Redesigning an 80-residue minibinder against the endoribonuclease YbeY

Target, YbeY from Gammaproteobacteria (possibly one domain of it): MEIELDLDIADNLQQVPTEEQFRGWITQALTAGGYNKNSVELSVMVVSETVSQTLNDQYRGKNKPTNVLSFPAEIPEFVESELIGDMVICAPLVQKEAEQQNKSLQDHWAHLTVHGCLHLLGFDHIEDEEAEQMEAIEIKVLQQLGIANPYLLIES
Starting binder: QKKELKKLLLEFKEIFLEIFIMFLRMFRRFKKDDKGGGDDEDYDILIRFLIRRFKRYTRRYFREFLRKLFILYLLQLERQ

Modelled complex:
């Protein structure tokens, strides 16, 4: 699978994963999520709480930062495209959540990246059945990466 | 044919205008607020987000336009 990743990391953010790490997590998420084309295009933007809050407010109506915003591509069906969309990840909030949940920072980044990718593929977790399906895929991907099930919140 | 070419040009024009208007509306939402200003770095990041999205969408539509134009050219060659 060929991945055209546009990675943009804001200045002065610490402990952000490498491009290679993002590519690995994205590959596993897309494969497990049933993406079946030979190539894909997406972007990942790593931002501050202020930028996350601004985007979350303008696009979701929630005036607070959030860990991941996913913007699935809005391209008409008659246009052939491997573009699946954009993710915006709030690095300071990822760090706070990892500390609060007693998780390794690396594992939390992996989880949120996989989570955002599944949203770009059209998975959702609003309804209980959809949530169970999406979470099952996430758990499988994270297990293949050697990462414990994030939904049990079991001791590290 | 001229009629088919005109259709293609109008279709591309309409799609491009829709994309352009969409990004102008999004750009307007992120204009710097005069009341206290946001962080200049935050504004720059938001503008990069919009510009990169605009480039990706326009590139995809432009490729589709060229593909359709090339098909039309090949059909003209078959009509010798």
């Amino acid at each position: 699978m060929e991945i055209e990743l546009d990675l943009d990391i804001a200045d002065n953010l610490q402990q952000v994963p490498t491009e290679e790490q993002f590519r690995g997590w994205i590959t596993q998420a897309l494969t497990a999520g049933g993406y079946n084309k030979n190539s894909v295009e997406l972007s990942v933007m790593v931002v501050s709480e202020t930028v996350s809050q601004t985007l979350n407010d303008q696009y979701r109506g929630k005036n607070k930062p959030t860990n991941v915003l996913s913007f699935p591509a809005e391209i008409p069906e008659f246009v052939e495209s491997e573009l699946i969309g954009d993710m915006v990840i709030c690095a300071p909030l990822v760090q706070k959540e990892a500390e609060q949940q007693n998780k390794s920072l690396q594992d939390h980044w992996a989880h949120l990246t996989v989570h955002g990718c599944l949203h770009l593929l059209g998975f959702d977790h609003i309804e209980d059945e959809e949530a169970e399906q999406m979470e099952a895929i996430e758990i499988k991907v994270l297990q293949q990466l050697g990462i414990a099930n994030p939904y049990l919140l079991i001791e590290s | 044919q001229k009629k088919e070419l005109k259709k293609l040009l109008l279709e591309f024009k309409e799609i491009f205008l829709e994309i352009f208007i969409m990004f102008l509306r999004m750009f307007r939402r992120f204009k710097k607020d005069d009341k206290g200003g946001g962080d200049d770095e935050d504004y720059d990041i938001l503008i990069r987000f919009l510009i990169r999205r605009f480039k990706r969408y326009t590139r995809r539509y432009f490729r589709e336009f060229l593909r359709k134009l090339f098909i039309l050219y090949l059909l003209q060659l078959e009509r010798q």

YbeY is a bacterial enzyme involved in ribosomal RNA maturation. All structures and outcomes here were computed, not measured, and real binding may differ.

The site combined strands, helices and loops. Its strands and adjoining loops carried acidic residues, among them Asp6, Asp8, Glu41, Glu82 and Asp86. Nonpolar surface came from Val51, Leu55, Phe71, Ile75, Phe78, Val79 and Leu83, with Thr54, Gln58 and Tyr59 along one helix. The binder was modelled as two helices joined by a glycine-rich turn. Its starting model gave no reliable placement on the target, so no starting contacts could be read. Each round below was compared with the running best, at first the starting binder.

1. Round 1 tested F30D/D42Q, one replacement on each binder helix. The edited binder was predicted to bind about as tightly as the running best, which stayed unchanged. Neither version had a dependable placement, so the contacts at binder positions 30 and 42 could not explain the result.

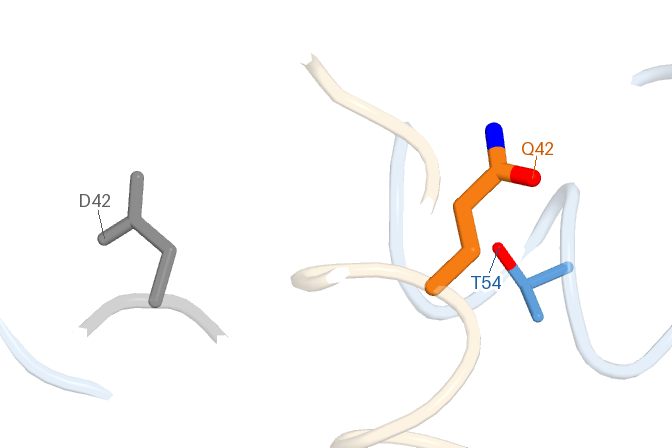
Close-up of D42Q, with the old side chain gray, the new one orange and the target's Thr54 blue. In every panel, a dashed line is a polar contact in that particular model; the text goes by what most predictions agree on, which may be fewer bonds.

2. Round 2 tested F49T/R53A, both on the binder's second helix. The pair was likely a setback in the predictions, and it was dropped. It removed an aromatic ring and a positive charge, but with no trustworthy placement before or after, the contacts gave no reason.

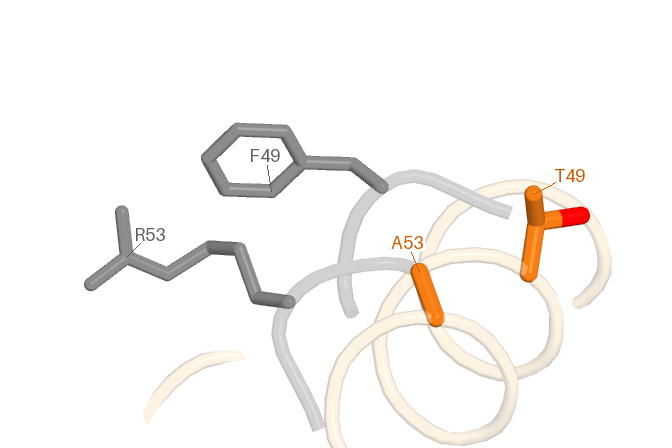
Close-up of F49T/R53A, with no target residue near enough to be drawn.

3. Round 3 tested Y61W/K68I, again on helix 2. It seemed from the model that the pair, placed in the running best, was inconsequential for binding, and it was not kept. Trp61 found no lasting partner on the target, while Ile68 made only a light contact with the target's Phe78. The old contacts were unknown, so gains and losses could not be weighed.

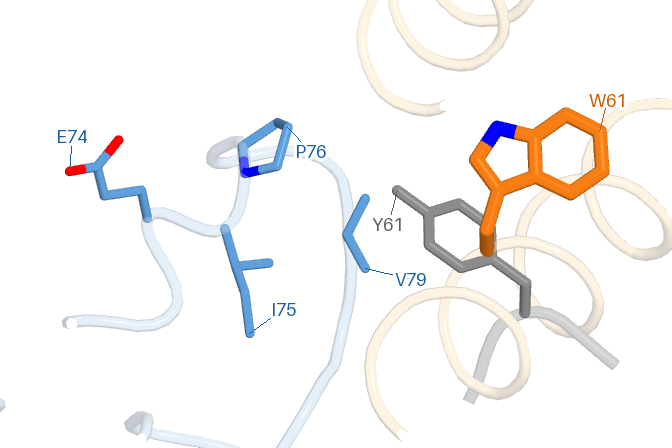
Close-up of Y61W near the target's Glu74, Ile75, Pro76 and Val79.

4. Round 4 tested R59K/E64A on helix 2. Per the model, binding relative to the running best moved neither up nor down, and the running best stood. R59K kept a positive charge and E64A removed a negative one, but neither version was placed well enough to show what those side chains met.

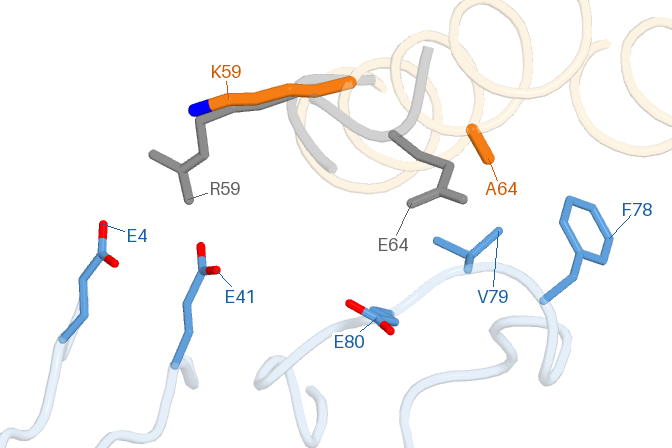
Close-up of R59K/E64A near the target's Glu4, Glu41, Phe78, Val79 and Glu80.

5. Round 5 tested M26E on helix 1 and R60Y on helix 2. Edited this way, the binder was expected to bind far more strongly, and it became the running best. The model now showed readable contacts. Glu26 hydrogen-bonded to the target's Tyr59, and Tyr60 hydrogen-bonded to Glu41 while resting against Ile75, Ser81 and Leu83. Tyrosine, both aromatic and polar, may have suited that mixed surface, though the two replacements were not separated.

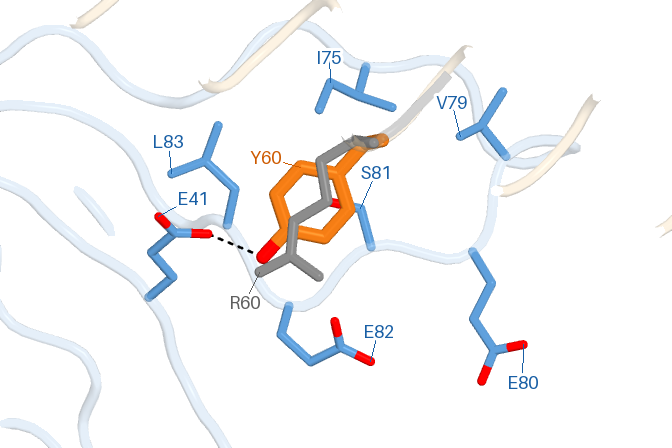
Close-up of R60Y near the target's Glu41, Ile75, Val79, Glu80, Ser81, Glu82 and Leu83.

6. Round 6 tested F12L/F23A/D33I on helix 1 and E64S on helix 2. This version was predicted to bind the target more tightly, and it became the running best. Positions 12 and 23 had no lasting target contact before or after. Ile33 lightly met Thr54 and Gln58, and Ser64 kept the contact with Val79 that Glu64 had made. Elsewhere, binder residues Glu11, Ile15 and Glu18 gained contacts with Phe78, Val79 and Pro76, while Phe30 lost Leu55 and Gln58 and Tyr60 lost Ile75. These shifts did not single out a cause.

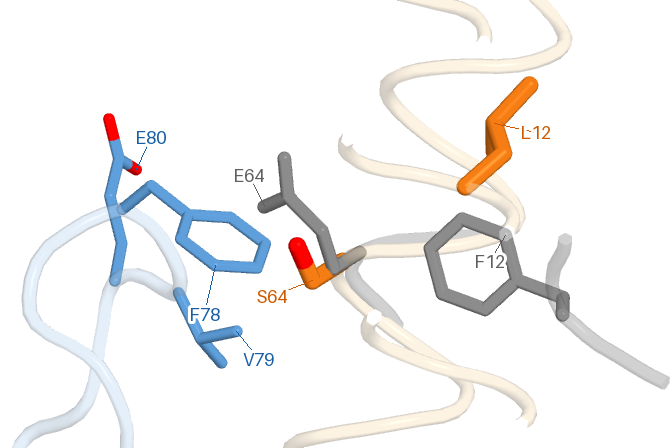
Close-up of F12L/E64S near the target's Phe78, Val79 and Glu80.

7. Round 7 tested E11L on helix 1 and R63V on helix 2. The pair was likely a setback by prediction and was discarded. Leu11 still touched Phe78, as Glu11 had. Arg63, however, had paired with the target's Glu82 and hydrogen-bonded to the backbone of Glu80, and Val63 did neither. Losing a positive charge beside an acid may have contributed. Contacts from Ile15, Tyr60 and Lys68 also thinned.

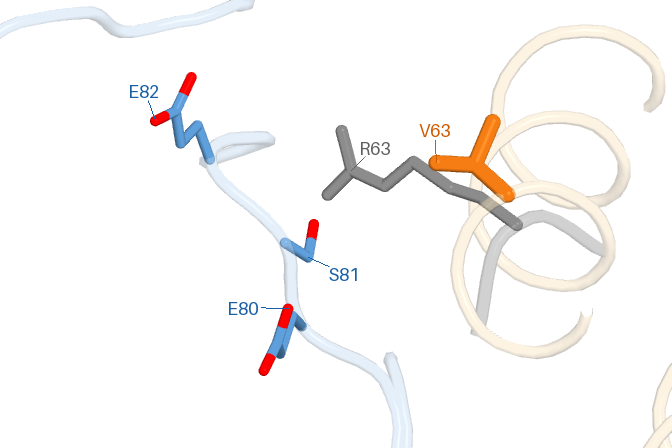
Close-up of R63V near the target's Glu80, Ser81 and Glu82.

8. Round 8 tested E14Q on helix 1 with D42Y/R56K/S64D on helix 2. It seemed from the model that this set was highly unfavorable to binding, and it was rejected. The binder settled into a different pose. Arg56 had formed salt bridges with Asp6 and Asp86 and a hydrogen bond with Ser43; Lys56 paired with Glu41 instead. Gln14 and Asp64 lost their predecessors' contacts with Phe78 and Val79, and Tyr42 moved from Thr50 and Val51 to Thr54 and Gln58. With so much changing, no single replacement could be blamed.

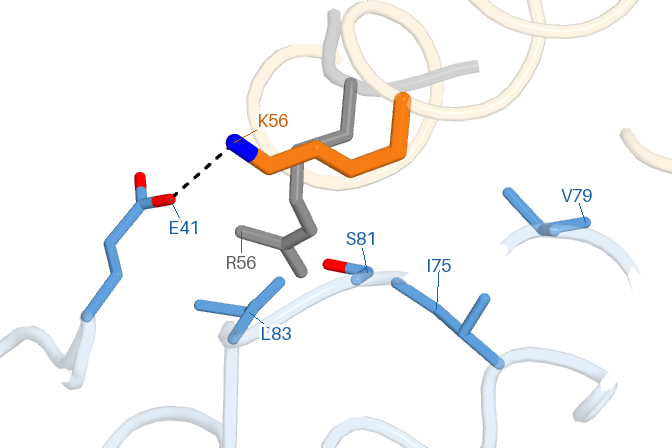
Close-up of R56K near the target's Glu41, Ile75, Val79, Ser81 and Leu83.

9. Round 9 tested R48A/R56E on helix 2. Per the model, binding relative to the running best moved sharply downward, and the pair was dropped. Arg48 had formed a salt bridge with the target's Asp8, and Arg56 with Asp6 and Asp86. The variant had no reliable placement. A likely reason is charge: alanine cannot pair with an acid, and glutamate would repel one.

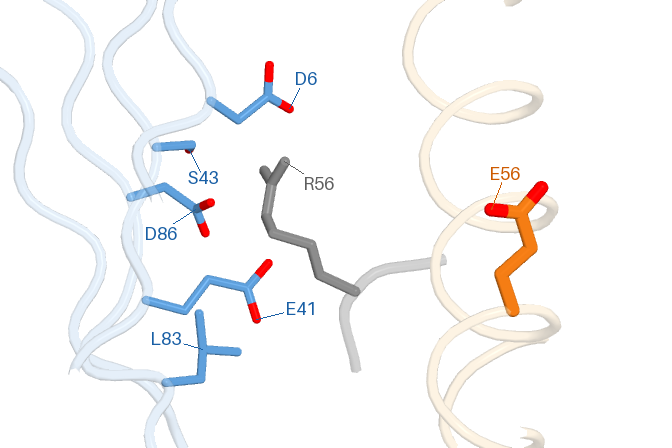
Close-up of R56E near the target's Asp6, Glu41, Ser43, Leu83 and Asp86.

10. Round 10 tested E14V on helix 1 and S64L on helix 2. Edited this way, the binder was expected to bind less strongly, and the running best stayed. Val14 kept only a faint contact with Phe78. Leu64 kept Val79 and added Phe78, but Glu11 and Ile15 lost their contacts with those target residues. The larger side chain at 64 may have crowded its neighbors.

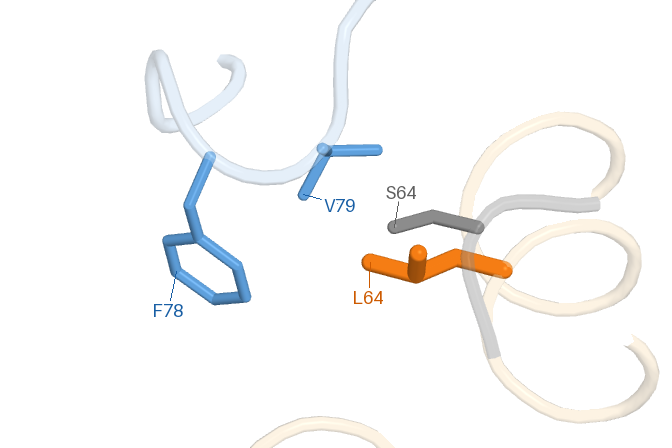
Close-up of S64L near the target's Phe78 and Val79.

11. Round 11 tested D42M/R63G on helix 2. The edited binder was predicted to bind more loosely, and it was not kept. Asp42 had rested against Thr50 and Val51; Met42 lightly met Thr54 and Gln58. Gly63 lost the links to Glu80 and Glu82, as expected without a side chain to make them. Glu26 and Ile33 gained contacts with Tyr59 and Gln58, while Ile15, Lys32 and Ile45 each lost one.

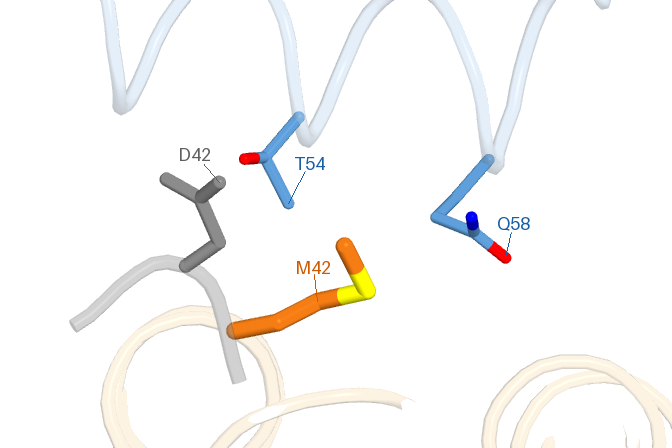
Close-up of D42M near the target's Thr54 and Gln58.

12. Round 12 tested E11S on helix 1 and R53M on helix 2. The pair was likely a large setback, by prediction, and was discarded. Glu11 had touched Phe78, and Arg53 had formed a salt bridge with the target's Asp86. The new binder had no dependable placement. Uncharged methionine could not replace that salt bridge, which may be part of the reason.

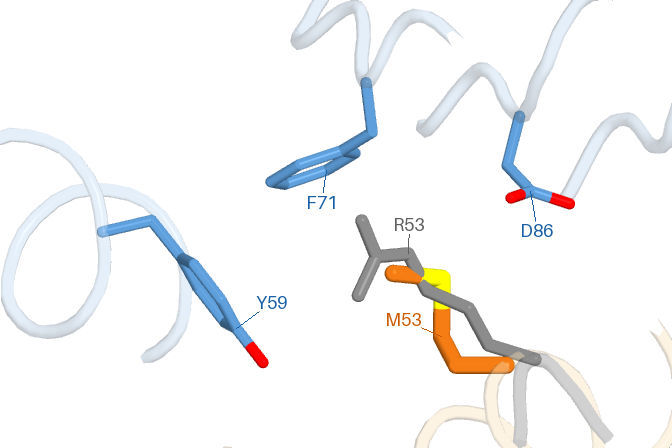
Close-up of R53M near the target's Tyr59, Phe71 and Asp86.

13. Round 13 tested R29K on helix 1 and R63G on helix 2. It seemed from the model that this pair was unfavorable to binding, and it was rejected. Lys29 lay against Gln58 where Arg29 had met Tyr59. Gly63 again lost the links to Glu80 and Glu82, and Tyr60 lost its contact with Glu82. The missing charge at 63 may have mattered, but R29K was not tested apart from it.

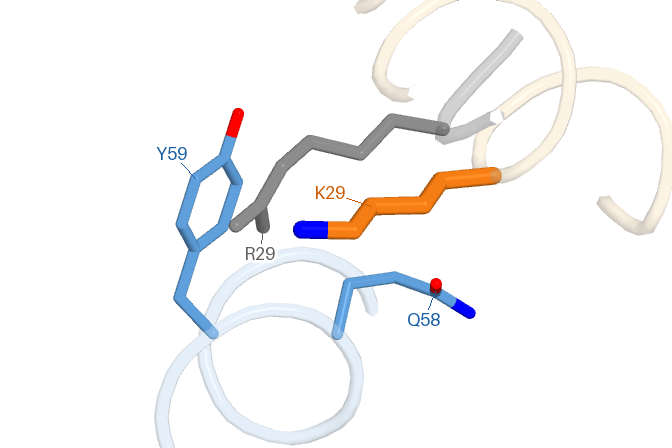
Close-up of R29K near the target's Gln58 and Tyr59.

14. Round 14 tested D42H/F49M/Y60L/K68M, all on helix 2. Per the model, binding relative to the running best moved far downward, and the set was dropped. Phe49 had sat among Met45, Leu55, Tyr59, Phe71 and Val88, and Tyr60 had hydrogen-bonded to Glu41. Leucine has no hydroxyl for that bond, a possible contributor. No reliable placement remained to show where the new side chains went.

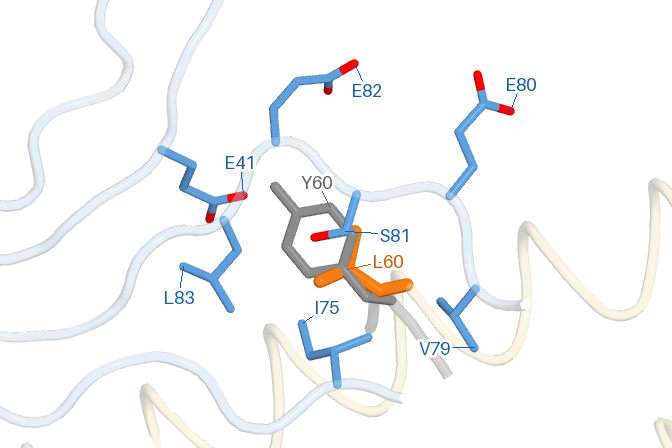
Close-up of Y60L near the target's Glu41, Ile75, Val79, Glu80, Ser81, Glu82 and Leu83.

15. Round 15 tested I19Y on helix 1 and Y57R on helix 2. Edited this way, the binder was expected to bind more strongly, and it became the running best. Position 19 had no lasting target contact before or after. Arg57 kept Ala73 and Ile75 but lost Tyr57's contact with Leu83 and hydrogen bond to the backbone of Glu74. Glu18, Ile33 and Phe49 gained contacts with Phe78, Gln58 and Asp86, while Glu11, Ile15 and Arg52 each lost one. This mixed exchange did not explain the gain.

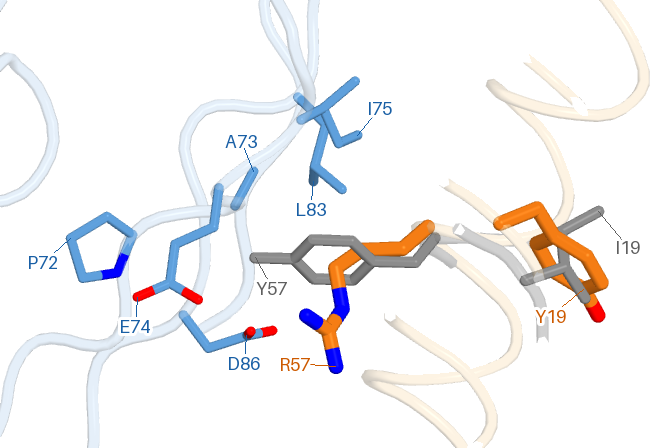
Close-up of I19Y/Y57R near the target's Pro72, Ala73, Glu74, Ile75, Leu83 and Asp86.

16. Round 16 tested E14R on helix 1 with R48H/F49M/R56Q on helix 2. The edited binder was predicted to bind far more loosely, and the running best stood. Arg48 had paired with Asp8, Arg56 with Asp6 and Asp86, and Phe49 had filled a largely nonpolar patch. The variant was not reliably placed. Neutral glutamine could not maintain Arg56's salt bridges, one plausible contributor among four replacements.

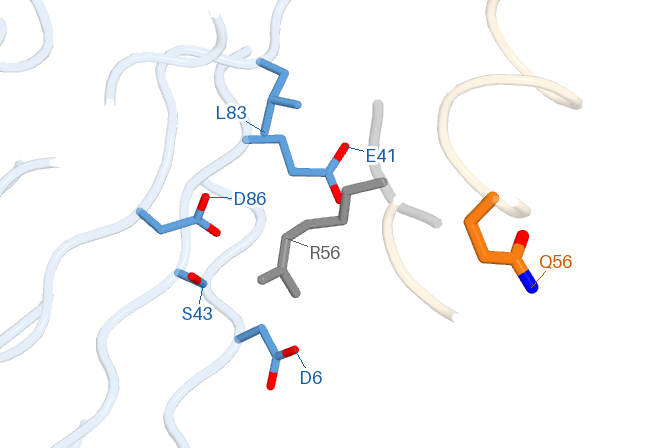
Close-up of R56Q near the target's Asp6, Glu41, Ser43, Leu83 and Asp86.

17. Round 17 tested I45F/S64L on helix 2. The pair was likely a large setback in the predictions and was not kept. Phe45 exchanged Val51 for Asp8, Ile9, Ala10, Met45 and Val47. Leu64 touched Phe78 and Val79 but lost Ser64's hydrogen bond to the backbone of Val79, which a nonpolar side chain cannot make. Arg53 also lost its contacts with Phe71. Several new contacts appeared, so the size of the drop remained unexplained.

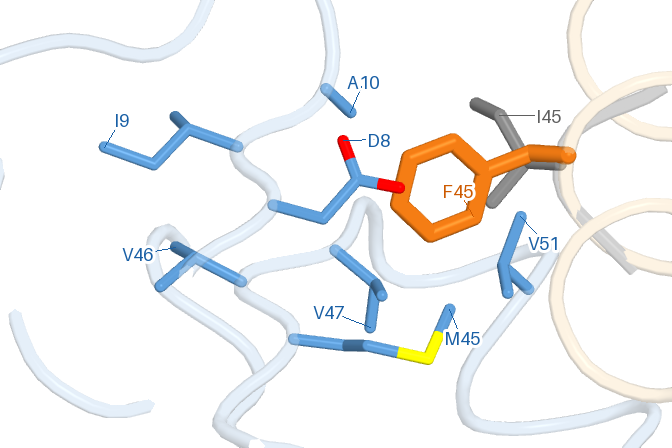
Close-up of I45F near the target's Asp8, Ile9, Ala10, Met45, Val46, Val47 and Val51.

The overall best was the round 15 design, which combined the replacements from rounds 5, 6 and 15. It was predicted to bind far more strongly than the starting binder, with a confidently modelled interface.

Final binder: QKKELKKLLLELKEIFLEYFIMALREFRRFKKIDKGGGDDEDYDILIRFLIRRFKRRTRYYFRSFLRKLFILYLLQLERQ

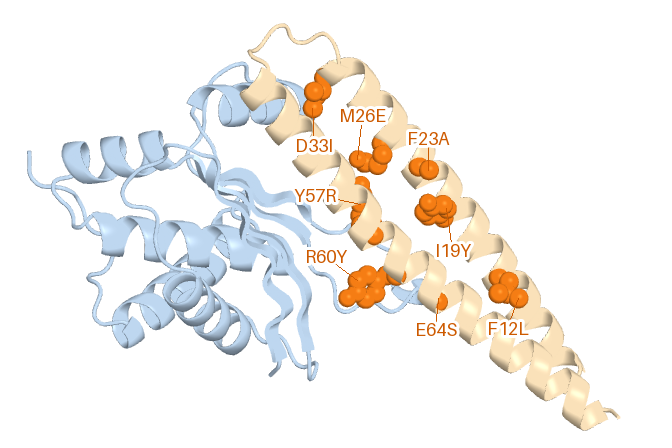
The whole final complex, with the target pale blue, the binder pale orange and the side chains that differ from the start shown as orange spheres.

What this target wants from a binder

The predictions favored a second helix rich in arginine facing the target's acids. Arg48 and Arg52 paired with Asp8, Arg53 with Asp86, Arg56 with Asp6 and Asp86, Arg59 with Glu41, and Arg63 with Glu82. Every replacement tried at 48, 53, 56 or 63 belonged to a losing round. Even lysine at 56 did, so positive charge alone may not suffice there. Arg59 is less certain, since R59K made no difference before the binder was reliably placed.

Between the arginines, the predictions favored Phe49 against Leu55, Phe71 and Val88, and an aromatic, hydroxyl-bearing Tyr60 beside Glu41 and Leu83. Threonine and methionine at 49, and leucine at 60, appeared only in losing rounds. At 64, small, polar Ser64 looked preferable to leucine or aspartate. On helix 1, keeping Glu14 near Phe78 and Arg29 near Tyr59 was the safer choice.

The patterns to avoid were neutral or acidic side chains in place of the pairing arginines, and extra bulk at 64. More contacts did not guarantee a better prediction, as I45F/S64L showed. Every round combined replacements, so these remain leads to test one at a time, not settled rules.